Reading a nanobody interface on a MaoC-like protein

The nanobody covers a surface made mostly of loops on a MaoC-like domain-containing protein from Gemmataceae. Exposed arginines lie there beside prolines and phenylalanines, so the patch is partly charged and partly oily.

Target sequence: MSDETLDFEELDIGREWVSGERVVLADDVGAFADLTGDRNPVHLDPEFARTTPFRRCIAHGLLGLGLAGGLVWDALPVRPVALLGLREWNFRAPIFLGDVIRTRVTVQEKELQGRGRRGVVAWRVEILSQDGRVVQEGVMTMLIPTARRVANGQTTADAA

Starting nanobody: QVQLQESGGGLVQAGGSLRLSCAASGSISRFNVMDWDRQAPGKQRELVATIFSNGSTDYADSVKGRFTISRDNAKNTVYLQMNSLKPEDTAVYYCNAHELIGYYEFNHYWGQGTQVTVSS

Structure prediction before any mutation:
């Protein structure tokens, strides 16, 4: 197992990584509701959820996105400087409590900025359930360190 | 388009047992939820039991401990074992399924129903 961290130049379009698994728990949903104030009963009230076609509570869509961020962070062989944006994020299926999720991350696009000092990568991100179904997907854009930053002797002065 | 067909209903004396079957014309693994509902004459349809794609189950309080829902994915069939039947259990029993086709989007499938009559 390699502990080597890649830089921007070493990322090839179409290359992918897969995260470890994360079980989505009732406690995660409760904590997210407490943090954000989103207390929609479909997430928190089993009796209410039983009246819906889901029959059980589902995780907040944005909780799924947040968990994907953490799974991506741990899966990538890079140390991103910043999350720059999200593009075309889609909620394809609910995440039920007790589901096991993982992420698949693919280099979709890359662009050098700042005379080669900043690398912007657009990652295709897919959240997969235990059955291999895509439950959420979209693009995360991130600032990735470049070899030119190191080779030019630059410090943190050029950081955005 | 999947069709659901119930069977196993009939007349039974109180305290007796019946086993209902719900045969699907296609794979039931595509359904996130399969239910048994019932409707007595003049009453609203009532959810009785639910089985989820992961095999876990939920029951209405009125049948908990007496009824058991189960499924056999290889046979594309869902069962309802009904024990200790009471006259109050008399109803038409319907099998139904929810197929998740998008975020908050479902196809719903119902069978035609099977009559269960519990005599005192």
């Amino acid at each position: 197992m390699s502990d080597e961290t890649l830089d921007f130049e070493e990322l090839d379009i179409g290359r992918e990584w897969v995260s470890g698994e994360r079980v989505v728990l009732a406690d995660d949903v409760g904590a997210f509701a407490d943090l954000t104030g989103d207390r929609n009963p479909v997430h928190l009230d089993p009796e209410f959820a039983r009246t819906t076609p889901f029959r059980r509570c589902i995780a907040h869509g944005l909780l799924g996105l947040g968990l994907a961020g953490g799974l991506v962070w741990d899966a990538l062989p890079v140390r991103p400087v910043a999350l720059l944006g999200l593009r075309e994020w889609n909620f394809r299926a609910p995440i039920f409590l007790g589901d096991v999720i993982r992420t698949r991350v693919t280099v979709q696009e890359k662009e050098l900025q700042g005379r080669g000092r900043r690398g912007v990568v657009a990652w295709r991100v897919e959240i997969l359930s235990q059955d291999g179904r895509v439950v959420q997907e979209g693009v995360m854009t991130m600032l990735i360190p470049t070899a030119r930053r190191v080779a030019n002797g630059q410090t943190t002065a050029d950081a955005a | 388009q999947v069709q659901l067909q119930e069977s196993g209903g009939g007349l039974v004396q109180a305290g007796g047992s019946l086993r209902l079957s719900c045969a699907a014309s296609g794979s039931i693994s595509r359904f996130n939820v399969m239910d048994w509902d019932r409707q007595a004459p003049g009453k609203q349809r009532e959810l009785v039991a639910t089985i989820f794609s992961n095999g876990s189950t939920d029951y209405a309080d009125s049948v908990k401990g007496r009824f058991t829902i189960s499924r056999d994915n290889a046979k594309n069939t869902v069962y309802l074992q009904m024990n200790s039947l009471k006259p109050e259990d008399t109803a038409v029993y319907y099998c139904n399924a929810h197929e998740l086709i998008g975020y908050y989007e479902f196809n719903h499938y119902w069978g035609q129903g099977t009559q269960v009559t519990v005599s005192s």

All structures are predictions, and each effect comes from comparing modelled interfaces rather than from measurement. Numbering runs sequentially along each chain, not by an antibody scheme. Each candidate is compared with the parent sequence, the best design so far. Changed residues are always the binder's, and their contact partners are the target's.

Candidate 1. Phe52 in CDR2 rests on the target's Arg55 and Arg56, and Phe106 in CDR3 on Pro53 and Phe54. Is predicted binding preserved, improved or reduced following F52L and F106I? Result: Reduced. The pose shifts. Leu52 trades Arg55 for Phe96, and Ile106 keeps only Pro53. Flat rings may cover this surface better than branched chains.

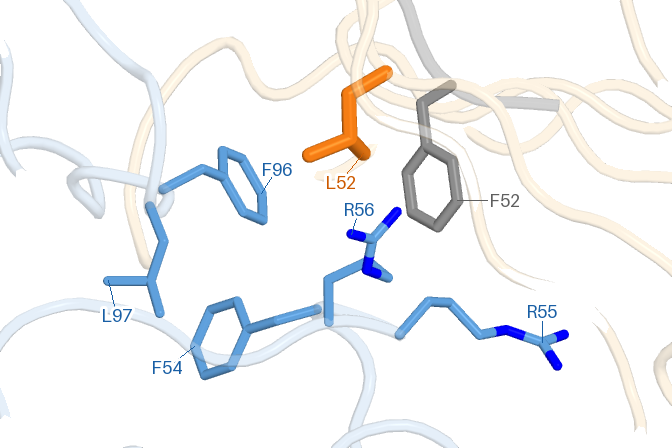
F52L near the target's Arg55, Arg56 and Phe96, with the old side chain gray, the new one orange and target residues blue. In every panel, a dashed line is a polar contact in that particular model; the description keeps to bonds found in a majority of the models.

Candidate 2. Asn32 in CDR1 grazes Phe96, and Thr57 in CDR2 grazes Arg56. With N32T and T57S, how would predicted affinity compare? Result: Roughly unchanged, so the parent sequence stays. Thr32 settles against Phe96, apparently to little effect, while Ser57 remains peripheral.

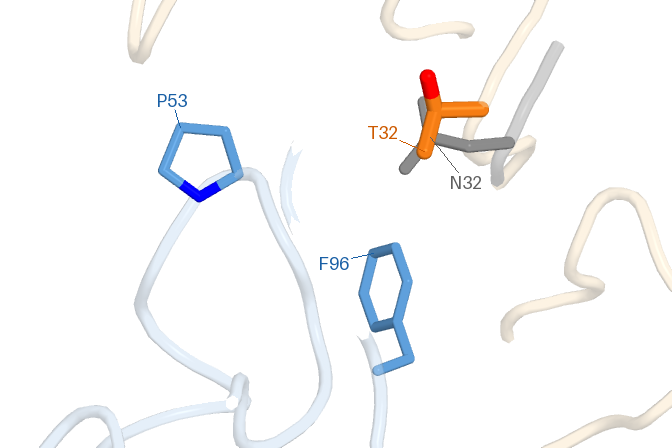
N32T near the target's Pro53 and Phe96.

Candidate 3. Ser29 in CDR1 has no lasting contact, and Gly102 in CDR3 only brushes Arg92. Is the binder expected to bind better or worse after S29D and G102Y? Result: Neither, and the changes are dropped. Both new side chains remain largely outside the interface, which probably explains the tolerance.

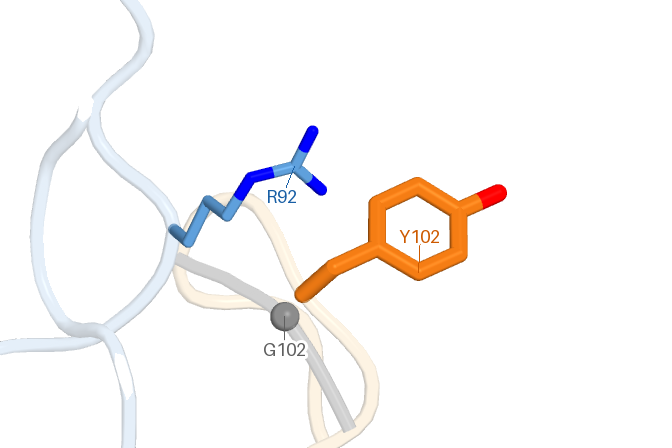
G102Y near the target's Arg92.

Candidate 4. Ser56 in CDR2 hydrogen-bonds to the target's Arg56, and Leu100 in CDR3 lies against Ala93 and Pro94. What happens to predicted binding following S56R and L100V? Result: It improves, and this becomes the parent sequence. The pose shifts, and the binder's new Arg56 forms a salt bridge with Asp99 and hydrogen bonds to the backbone of Leu97 and Gly98. Val100 moves against Arg133. The binder's Asp35 and Asp37 gain salt bridges to the target's Arg56 and Arg55, respectively. Better charge pairing is a plausible cause, though neither change is tested alone.

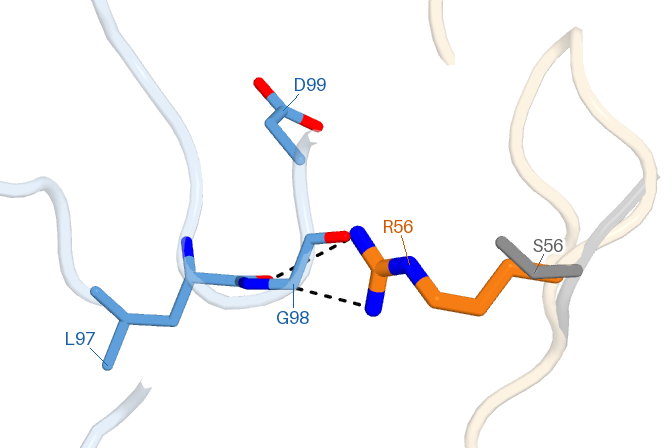
S56R with the target's Leu97, Gly98 and Asp99, the old binder laid onto the new pose.

Candidate 5. In CDR3, Ile101 skims Arg133, while Tyr103 leans on Arg92 and hydrogen-bonds to it. Imagine a version with I101Y and Y103F: how would its predicted affinity compare? Result: Far lower, with no reliable pose. Losing the hydroxyl at 103 or adding bulk at 101 could be responsible.

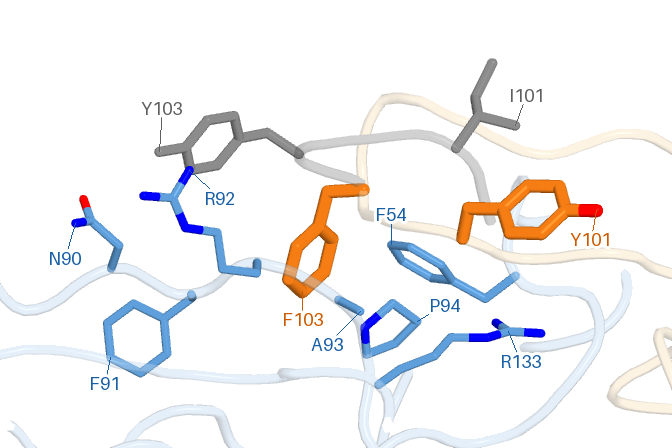
Y103F and I101Y near the target's Phe91, Arg92 and Arg133.

Candidate 6. His98 and His108 in CDR3 both touch Arg55, and His108 hydrogen-bonds to the Pro53 backbone. Should the modelled binder bind better or worse after H98Y and H108E? Result: Much worse, and its placement becomes uncertain. Glutamate might seem suited to Arg55, but any benefit may be outweighed by a bulky tyrosine at 98.

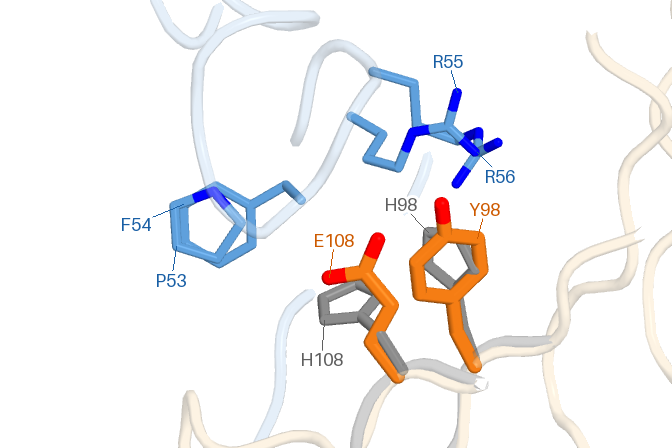
H98Y and H108E near the target's Pro53 and Arg55, the variant laid onto the earlier pose.

Candidate 7. Asn54 in CDR2 contacts Gln130, and Tyr103 holds Arg92. Is predicted binding preserved, improved or reduced following N54T and Y103W? Result: Greatly reduced. No dependable pose emerges, so contacts cannot show whether the branched threonine or the larger ring matters more.

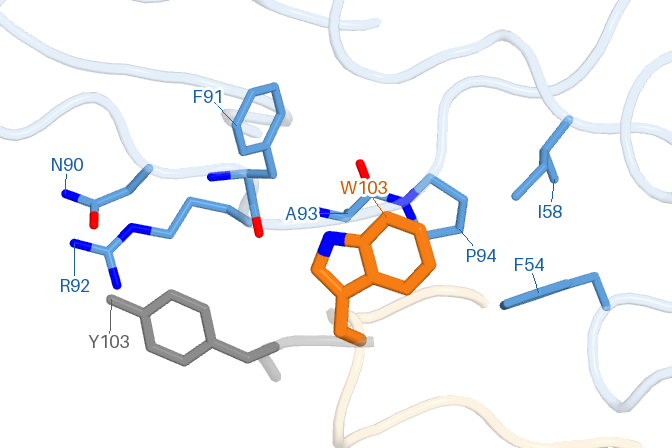
Y103W near the target's Phe91, Arg92 and Pro94.

Candidate 8. Tyr103 bonds to Arg92, and Phe106 spans Pro53, Phe54 and Pro94. With Y103W and F106I, how would predicted affinity compare? Result: Lower. Trp103 spreads over Phe54, Ile58 and Phe91 through Pro94, adding backbone hydrogen bonds, but Ile106 keeps only Phe54. The binder's Val33 and Phe52 also leave Phe96. Broad contact at one position evidently need not offset losses elsewhere.

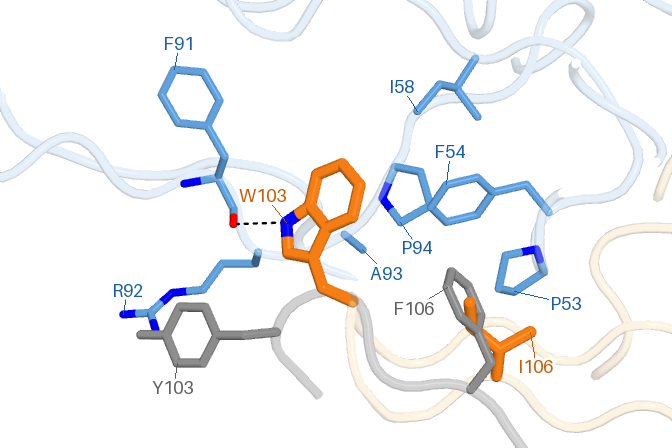
Y103W and F106I near the target's Phe54, Ile58, Phe91 and Arg92.

Candidate 9. Val33 in CDR1 sits on Phe96, and Tyr103 on Arg92. Is the binder expected to bind better or worse after V33W and Y103Q? Result: Worse. Trp33 reaches both Phe54 and Phe96, while Gln103 gives up Arg92 for a hydrogen bond to the Phe91 backbone. The binder's Arg56 loses its bond to Gly98. These losses may outweigh the added aromatic contact.

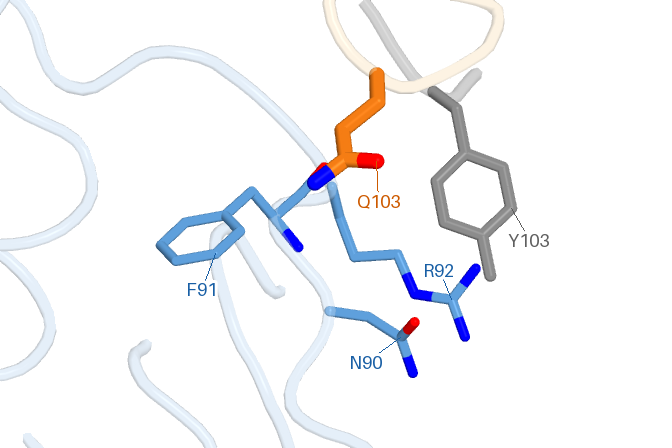
Y103Q near the target's Asn90, Phe91 and Arg92.

Candidate 10. Asn32 hydrogen-bonds to Asp131, and His98 lies against Arg55. How does predicted binding respond to N32L and H98R? Result: It falls sharply, leaving no trustworthy pose. A long, positive side chain at 98 may fit poorly beside the target's arginines.

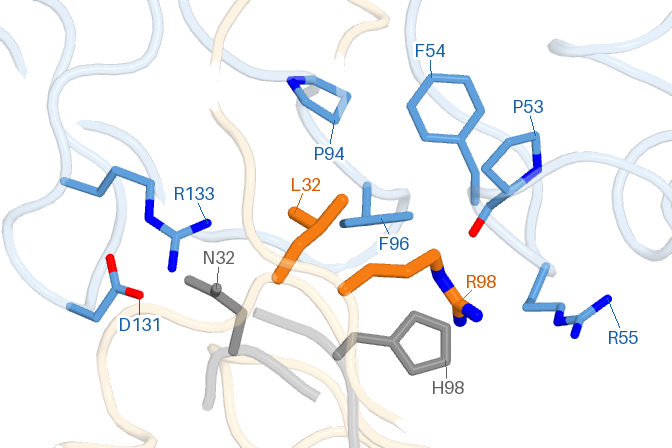
H98R and N32L near the target's Arg55, Asp131 and Arg133.

Candidate 11. Val33 touches Phe96, and Phe106 covers Pro53, Phe54 and Pro94. Imagine V33R with F106M: how would predicted affinity compare? Result: Far lower, without a settled pose. Putting charge against an oily ring and removing an aromatic side chain could both contribute.

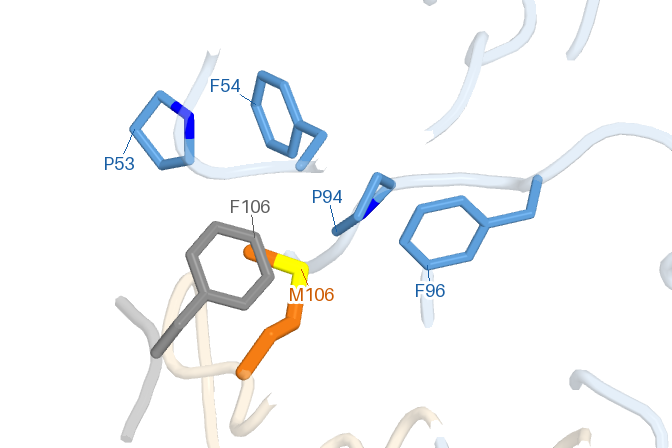
F106M near the target's Pro53, Phe54 and Pro94.

Candidate 12. His98 meets Arg55, and Tyr103 meets Arg92. Should the modelled binder bind better or worse after H98E and Y103E? Result: Much worse, with no convincing placement. Both changes put acids where arginines are close by, which suggests that opposite charge cannot substitute for fit.

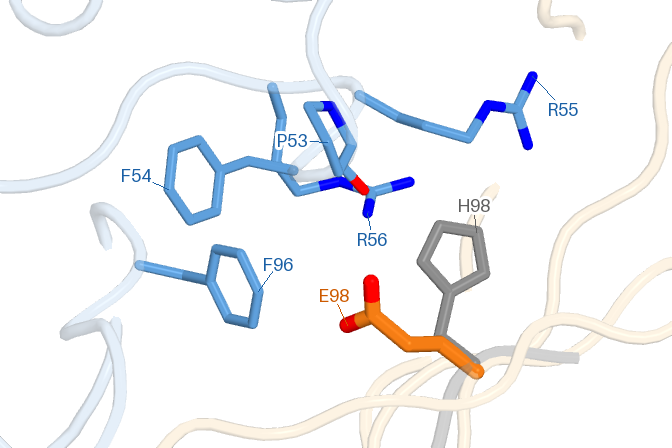
H98E near the target's Arg55 and Arg56, the variant laid onto the earlier pose.

Candidate 13. Tyr103 bonds to Arg92, while His108 touches Arg55 and bonds to the Pro53 backbone. Is predicted binding preserved, improved or reduced following Y103F and H108R? Result: Reduced. Phe103 leaves Arg92 for Phe91. Arg108 keeps both of histidine's contacts but brings positive charge near Arg55. The lost Arg92 bond is a plausible cost, though the changes are not separated.

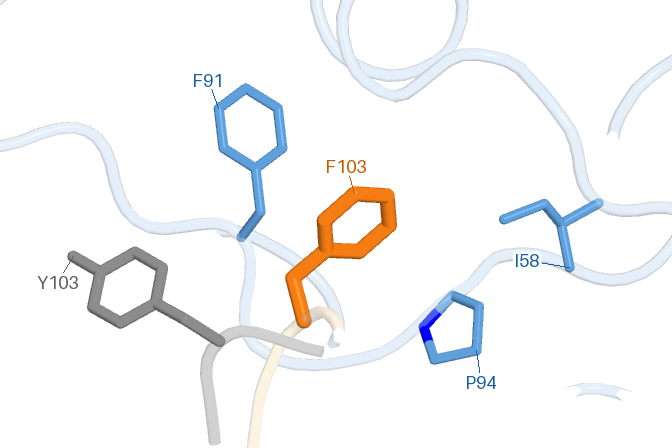
Y103F near the target's Ile58, Phe91 and Pro94, the old binder laid onto the new pose.

Candidate 14. His98 rests on Arg55, and Val100 on Arg133. With H98Q and V100L, how would predicted affinity compare? Result: Higher, and both changes enter the parent sequence. Gln98 hydrogen-bonds to the target's Arg56, and the restored Leu100 returns to Ala93. The binder's Tyr104 gains a hydrogen bond to the Ala93 backbone. Neutral, flexible glutamine may fit where tyrosine, arginine and glutamate do not, though leucine may also contribute.

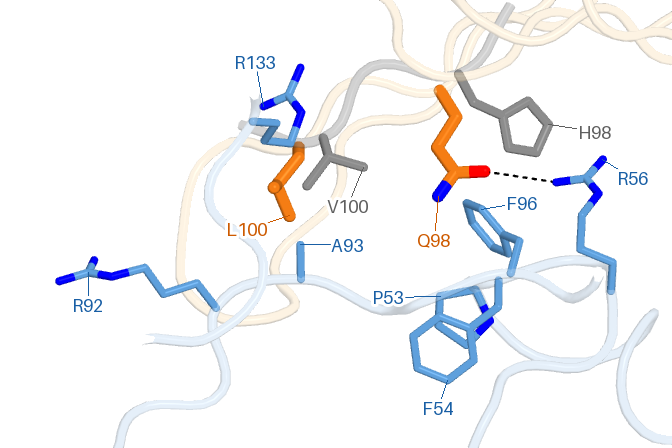
H98Q and V100L near the target's Arg56, Ala93 and Arg133.

Candidate 15. Asn32 now only brushes Phe96 and Arg133, while His108 still contacts Pro53 and Arg55. Is the binder expected to bind better or worse after N32L and H108R? Result: Better, and both are kept. Leu32 lies against Arg133, and the binder's Thr50 and Ser53 gain hydrogen bonds to the target's Arg56 and Gln130, respectively. Arg108 touches Arg55 despite the like charges nearby, so its own contacts hardly explain the gain. Each change appears earlier in a losing pair, suggesting that context matters.

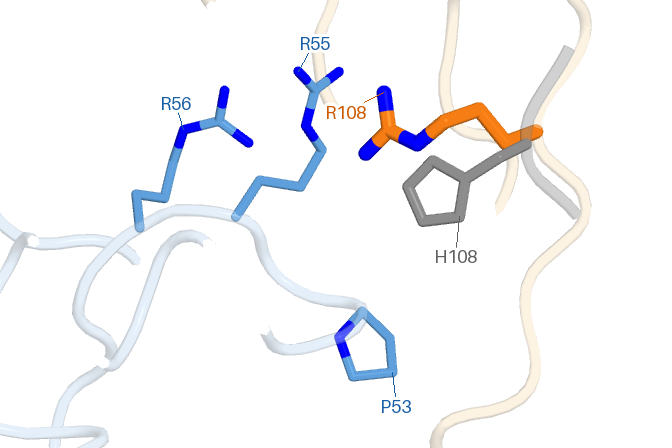
H108R near the target's Pro53, Arg55 and Arg56.

Candidate 16. The backbone of Arg30 in CDR1 hydrogen-bonds to Arg133, and Asn54 touches Gln130. What happens to predicted binding following R30D and N54F? Result: It is greatly reduced. The binder adopts a different pose, with Asp30 making no lasting contact and Phe54 lying on the target's Phe54, Ala93, Pro94 and Phe96. The new ring may draw CDR2 toward the oily patch that CDR3 otherwise uses.

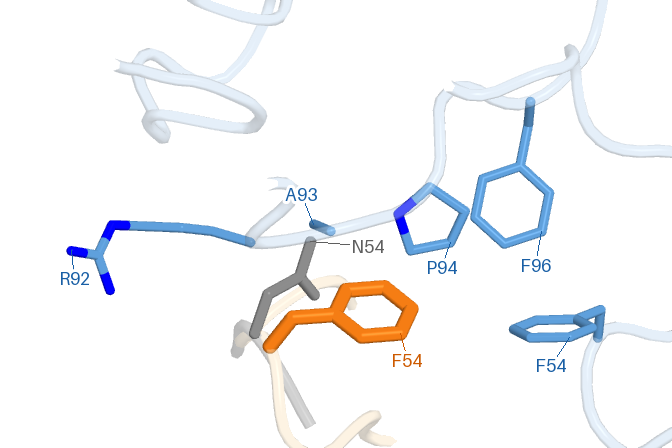
N54F near the target's Phe54, Pro94 and Phe96, the old binder laid onto the new pose.

The best design is candidate 15, which differs from the start by N32L, S56R, H98Q and H108R. Its interface is confidently modelled, and it is predicted to bind far better than the starting nanobody.

Final sequence: QVQLQESGGGLVQAGGSLRLSCAASGSISRFLVMDWDRQAPGKQRELVATIFSNGRTDYADSVKGRFTISRDNAKNTVYLQMNSLKPEDTAVYYCNAQELIGYYEFNRYWGQGTQVTVSS

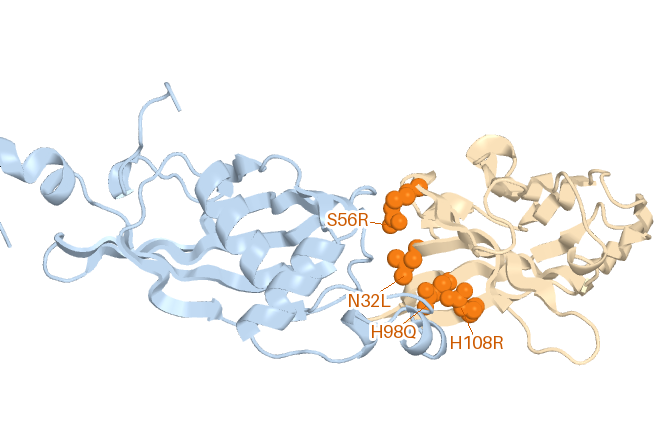
The final complex, with the target pale blue, the binder pale orange and side chains that differ from the start as orange spheres.

The predictions favor a binder that matches the target's charges at specific places: Asp35 and Asp37 facing the target's Arg55 and Arg56, and an arginine at binder position 56 reaching Asp99. They favor aromatic rings on the oily loops, with the binder's Phe52 on Phe96, its Tyr104 and Phe106 on Phe54 and Pro94, and its Tyr103 bonding to Arg92. Binder leucines at 32 and 100 suit the area around Arg133, and neutral glutamine suits position 98, where it finally bonds to the Pro53 backbone.

Because changes always come in pairs, the cautions are tentative. The predictions argue against replacing the binder's Phe52, Tyr103 or Phe106, enlarging Val33, altering Asn54, or placing a charge or a large ring at 98. They give no reason to add acids simply because the target is rich in arginine.